# Reshaping a nanobody against a HIT domain-containing protein

The target was a HIT domain-containing protein from the Terrabacteria group.

Target sequence: MDCLFCKMIKGDVPCKKIYEDDLVIGILDLYPDSDGHTLIIPKEHYEDLTKIPNELLIHINDVVKEIMPTLMDKMKAKSFSTRVNYGESQAIKHYHMHLLPNYHMKPVTIKQDEAYDILKDVFKSN

Starting nanobody, numbered sequentially along the chain: QVQLVESGGGLVQAGDSLTLSCAASGRTFTLKAMGWFRQHPGKEREFVASIYLSSGIAYYADSVKGRFTISRDDVKNMVYLQMNSLKPEDTAVYYCAAALLLRSVRIAGNYDYWGQGTQVTVSS

All structures and outcomes here were computed predictions, not measurements.

## CDR2 and CDR3 against the target's loop and helix

The first variant was Y52K/L102V. In CDR2, Y52 had hydrogen-bonded to the target's D22 backbone and rested on its L23 and H59. In CDR3, L102 had lain against target D62, V63 and E66, with a backbone hydrogen bond to E66. I read the prediction as a large loss for binding. No reliable complex emerged to show which substitution mattered.

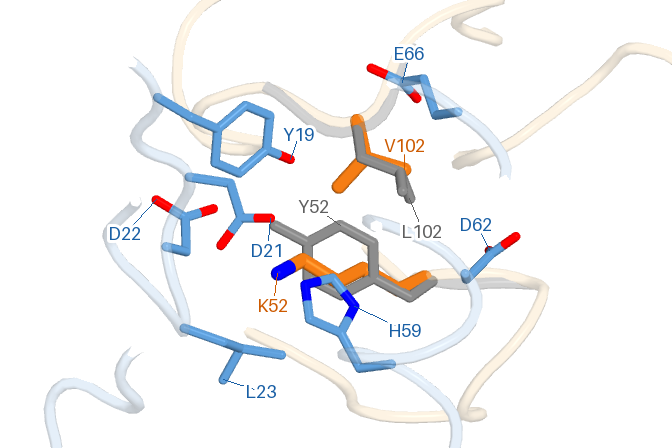
Y52K/L102V laid onto the earlier pose near target D22, H59 and E66, with old side chains gray, new ones orange and target residues blue. In every panel, a dashed line is a polar contact in that particular model; only those that persist from model to model count as bonds in the text.

S55Q/L100I changed a CDR2 serine that touched target I58 and H59, and a CDR3 leucine that grazed target E66. The predicted call was reduced binding. Q55 added contact with target E55 and a hydrogen bond to H59, while I100 had no steady partner. Extra contacts were no guarantee of improvement, and glutamine may have been too large here.

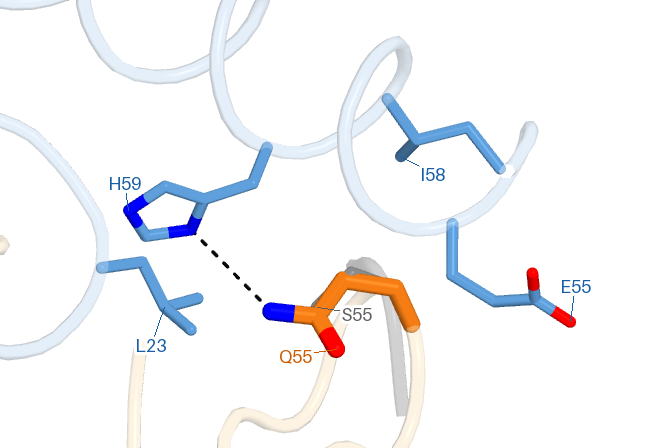
S55Q beside target E55, I58 and H59.

R103G/V105R altered CDR3. R103 had touched target Y19, F123 and S125, hydrogen-bonded to the F123 backbone and formed a salt bridge with E66. V105's backbone had bonded to target D22. Predicted affinity was roughly maintained, and the starting sequence remained the working design. G103's backbone bonded to target Y19, R105 kept the D22 bond, and binder Y59 lost its contacts. Binder K32 gained a salt bridge to target E66, perhaps compensating for R103.

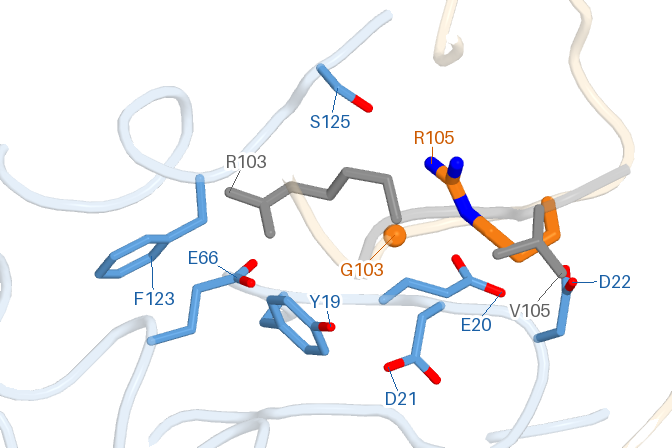
R103G/V105R near target Y19, D22, E66 and F123.

Y52L/L102V replaced the tyrosine on target D22, L23 and H59 and the leucine on the target helix. The computed effect was strongly unfavorable for binding. The nanobody could not be placed with confidence. Keeping position 52 hydrophobic was not enough, although L102V could have been responsible both times.

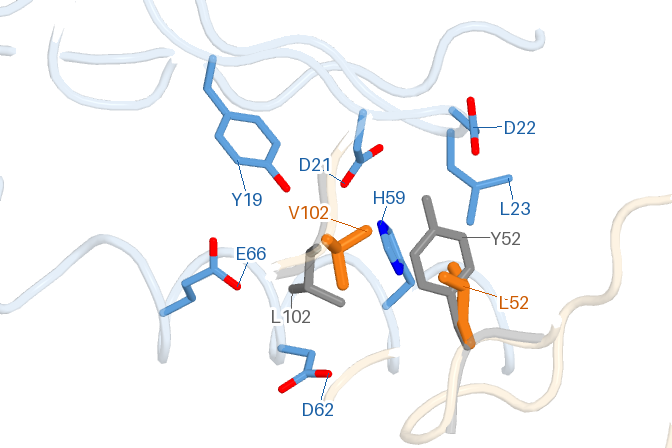
Y52L/L102V laid onto the earlier pose near target L23, H59 and E66.

S55T/L102W enlarged the serine beside target I58 and H59 and the leuc­ine beside target V63 and E66. As I saw it, this was a large predicted loss for binding. No dependable pose was found, possibly because tryptophan could not fit where leucine had.

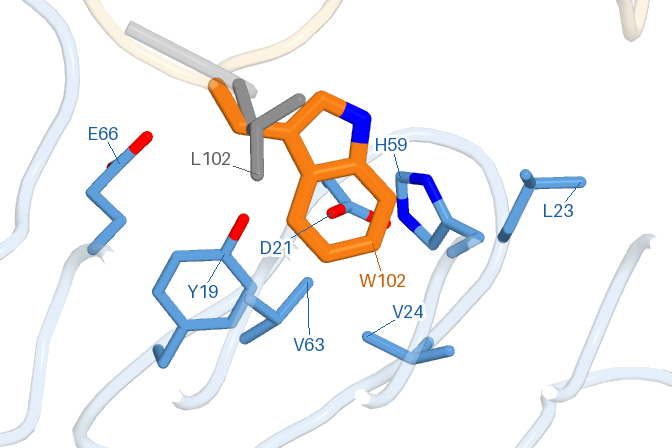
L102W laid onto the earlier pose among target Y19, H59, V63 and E66.

S55A/V105R removed the hydroxyl next to target I58 and H59 and changed the valine whose backbone held target D22. The prediction called for enhanced binding, and this became the working design. Both positions kept their contacts, though binder Y59 lost its hold on target L23 and its bond to D22. Alanine may have suited the partly nonpolar helix surface, and arginine the target's acidic E20–D22 stretch, but neither was tested alone.

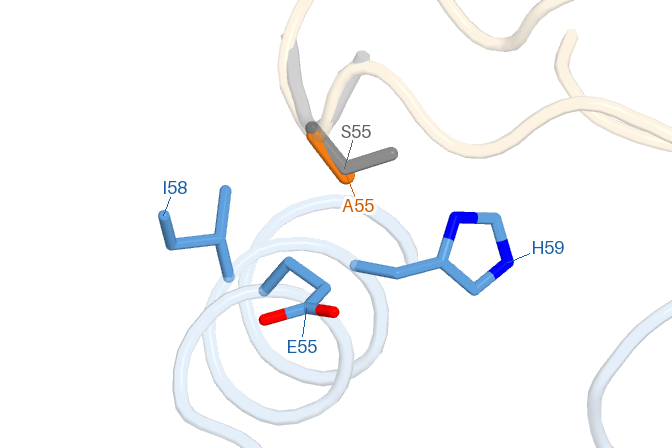
S55A against target E55, I58 and H59.

## The target's C-terminal tail and neighboring helix

A55N/N110Q changed the alanine on target I58 and H59 and a CDR3 asparagine that touched target S125 and bonded to the N126 backbone. Predicted affinity worsened sharply. Both side chains had grown, but without a trustworthy pose, crowding remained a guess.

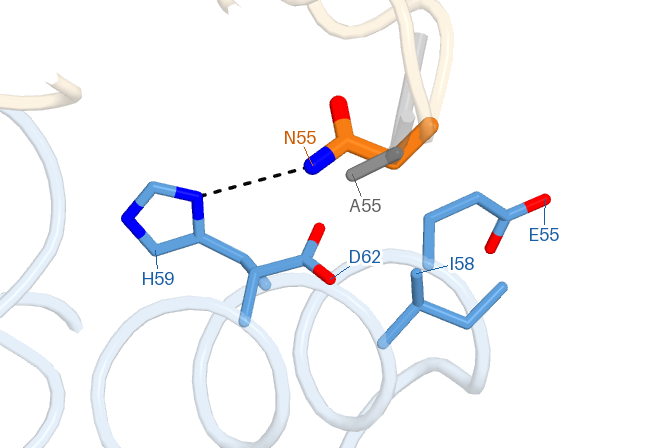
A55N near target E55, I58, H59 and D62.

R103M/R105K replaced the arginine bridging to target E66 and the arginine whose backbone bonded to target D22. The modelled effect was unfavorable for binding. M103 lay against target Y19, F123 and K124 without the salt bridge or hydrogen bond, while K105 kept the backbone bond. Losing those polar interactions with nothing to compensate was a plausible cost.

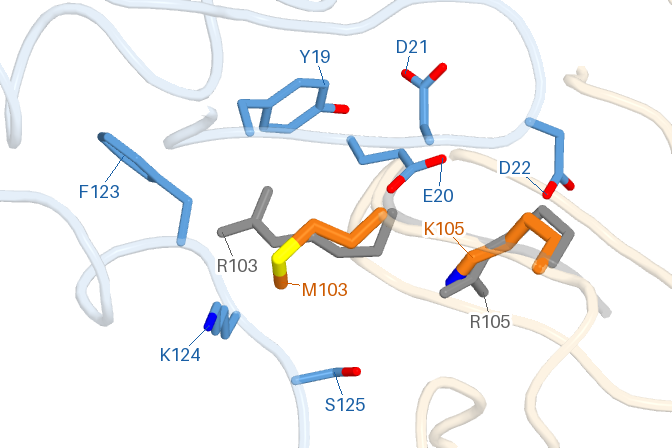
R103M/R105K near target Y19, D22, F123 and K124.

L101K/L102I changed adjacent CDR3 leucines that both touched target E66, with L102 also reaching target H59, D62 and V63. I took the prediction as a loss for binding. K101 touched E66 without forming a salt bridge, and I102 traded target H59 for D21. Isoleucine branches closer to the backbone and may have fitted the helix less well.

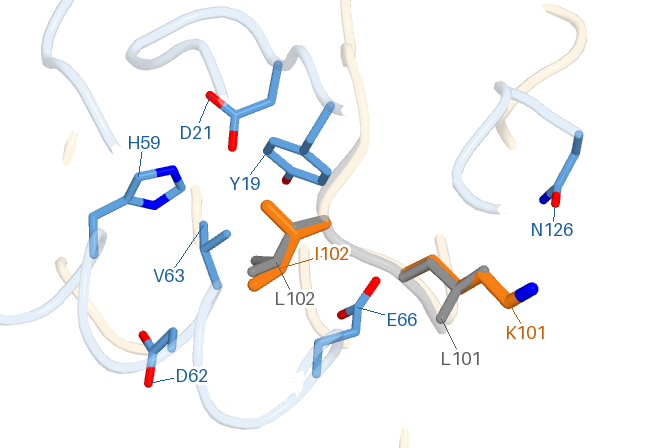
L101K/L102I beside target D21, H59, V63 and E66.

L101M/R103D replaced the leucine resting on target E66 and the arginine paired with that glutamate. The predicted call was greatly reduced binding. M101 only brushed E66, D103 bonded to target S125, and binder N110 lost its bond to target N126. The acidic surroundings probably repelled the new aspartate.

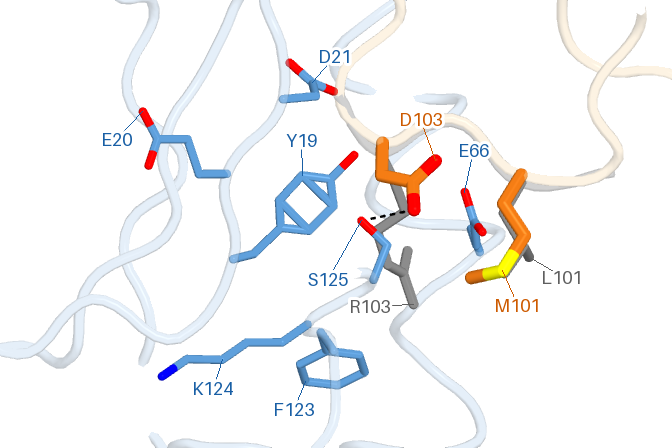
L101M/R103D near target E20, D21, E66 and S125.

## Around the target's acidic loop

Y52M/S104M changed the tyrosine spanning target D21, D22, L23 and H59 and a CDR3 serine, both hydrogen-bonded to D22. Computed affinity worsened. M52 retained only target L23 and H59, while M104 lay along target E20 to D22. Neither methionine replaced the lost hydrogen bonds, which likely mattered on such a polar loop.

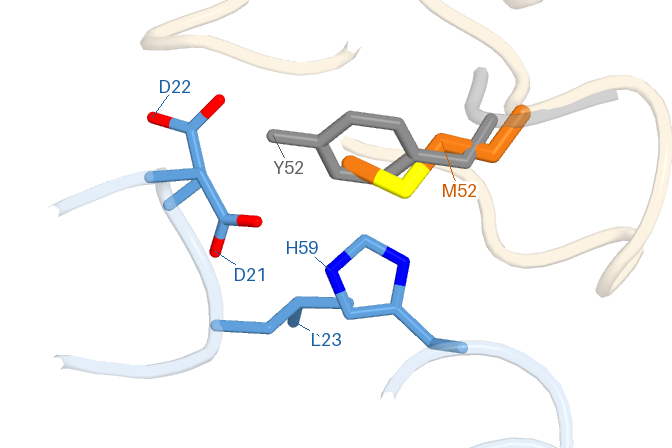
Y52M beside target D21, D22, L23 and H59.

A55M/I57P altered CDR2, where A55 had met target I58 and H59, and I57 had met target L23, E55 and L56. The expected effect was highly unfavorable for binding. No credible complex was obtained. Proline may have distorted the nanobody's backbone, or methionine may have crowded the target helix.

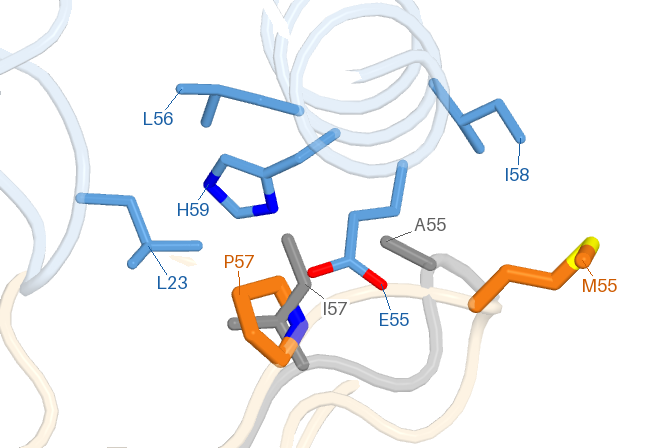
A55M/I57P near target L23, E55, L56, I58 and H59.

R103M/R105N replaced the arginine on target Y19, E66 and the tail, and the arginine at target D22. To my eye, this was a large predicted loss for binding. M103 touched only target K124 and S125, N105 kept the backbone bond, and binder N110 lost its bond to target N126. Only position 105 differed from R103M/R105K, so the steeper drop suggested that positive charge there helped.

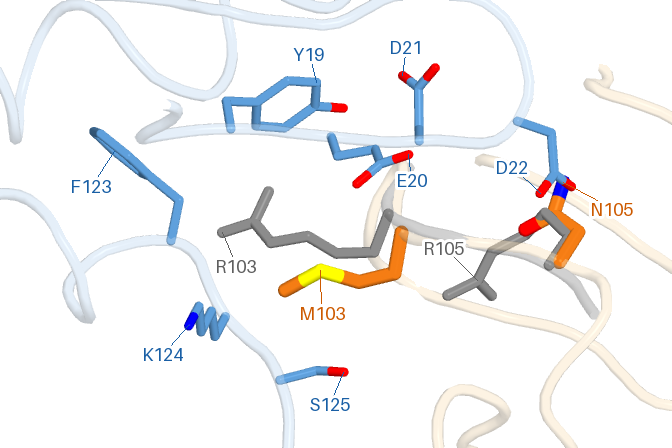
R103M/R105N near target D22, K124 and S125.

R103K/R105D changed the same arginines, keeping the charge facing target E66 and reversing the one by target D22. The prediction came back as much weaker binding. There was no secure pose to inspect, but repulsion between D105 and the acidic loop would fit the other results at that position.

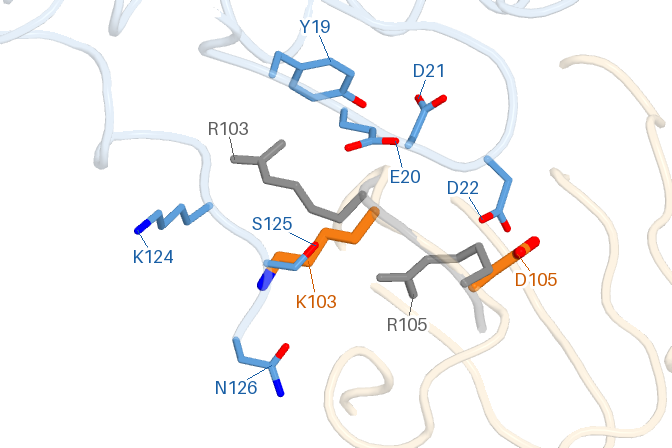
R103K/R105D near target Y19, E20, D21 and D22.

Y59R/S104T changed a CDR2 tyrosine that leaned on target D22 and the serine hydrogen-bonded to it. Predicted affinity improved, and both substitutions entered the working design. R59 touched target L23, while T104 gave up the hydrogen bond and merely skimmed the loop and tail. These contacts did not explain the gain, though added positive charge may have contributed.

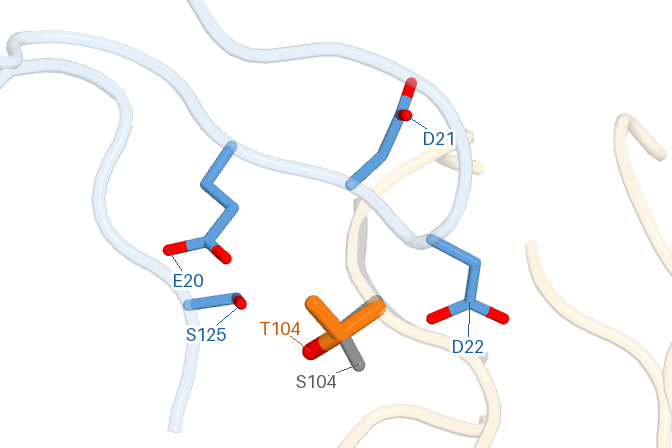
S104T beside target E20, D21, D22 and S125.

## From the target's helix to its strand

A55S/R105A restored the hydroxyl by target I58 and H59 and shortened the arginine, which now also rested against target D22. The computed effect was unfavorable for binding. S55 kept the same neighbors, A105 retained only the backbone bond, and binder L102 lost target H59, although binder K32 regained a salt bridge to target D62. The added polarity, the lost charge or both could have been responsible.

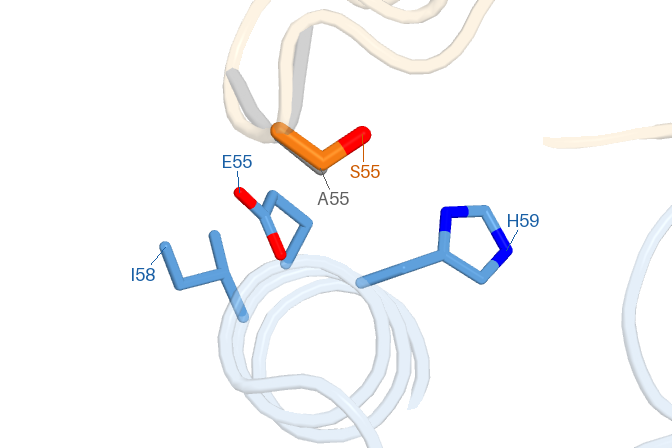
A55S against target E55, I58 and H59.

L102P/I107W replaced the leucine seated on target H59, D62, V63 and E66 and a CDR3 isoleucine that scarcely reached target N126. I read this as a large predicted loss for binding. The pose was unresolved, but proline lacks a backbone NH and probably could not preserve the hydrogen bond to E66.

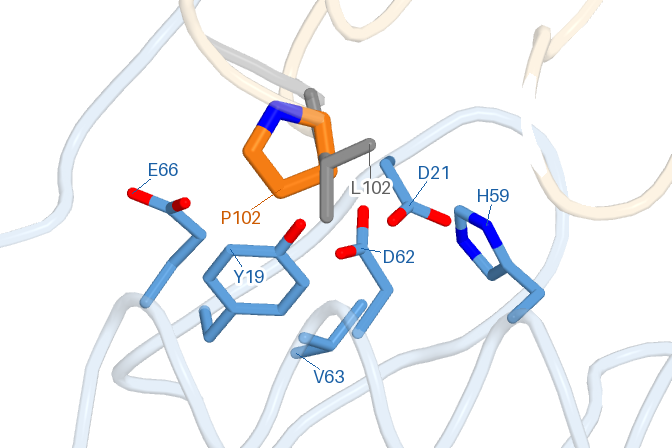
L102P among target H59, D62, V63 and E66.

R103G/T104K removed the side chain spanning target Y19, E66, F123 and S125 and replaced the threonine skimming the acidic loop. The predicted call was enhanced binding, and the pair joined the working design. G103 made only glancing contacts, K104 formed a salt bridge with E20 on the target strand, and binder L101 reached target N126. Glycine's flexibility may have helped lysine reach its partner, though their contributions were not separated.

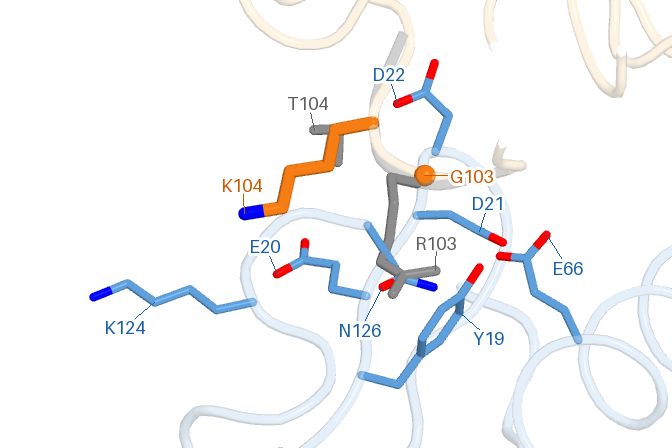
R103G/T104K near target Y19, E20, D22 and E66.

## The whole interface

The best design carried S55A/Y59R/R103G/S104K/V105R relative to the start. Its interface was modelled confidently, and its predicted binding was far better.

Final sequence: QVQLVESGGGLVQAGDSLTLSCAASGRTFTLKAMGWFRQHPGKEREFVASIYLSAGIARYADSVKGRFTISRDDVKNMVYLQMNSLKPEDTAVYYCAAALLLGKRRIAGNYDYWGQGTQVTVSS

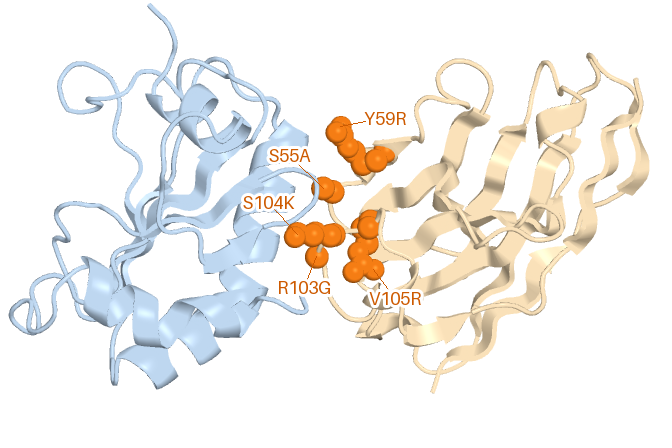
The whole final complex, with the target pale blue, the nanobody pale orange and side chains that differ from the start as orange spheres.

The predictions favored keeping binder Y52 across target D22, L23 and H59, and binder L102 against the target helix. Every variant that changed either fared worse, though always alongside another substitution. Around them, binder S54 hydrogen-bonded to target D62, binder I57 and L101 added nonpolar contact, and the best designs had a small alanine at position 55.

Near the target's acidic E20–D22 stretch, the predictions favored positive binder residues: K104 paired with E20, R105 holding D22 through its backbone, and R59 nearby. Position 103 could shrink to glycine when a neighbor gained a positive charge. The changes to avoid, judging from paired substitutions, were aspartate at 103 or 105, loss of the charge at 105, larger side chains at 55, and proline at 57 or 102.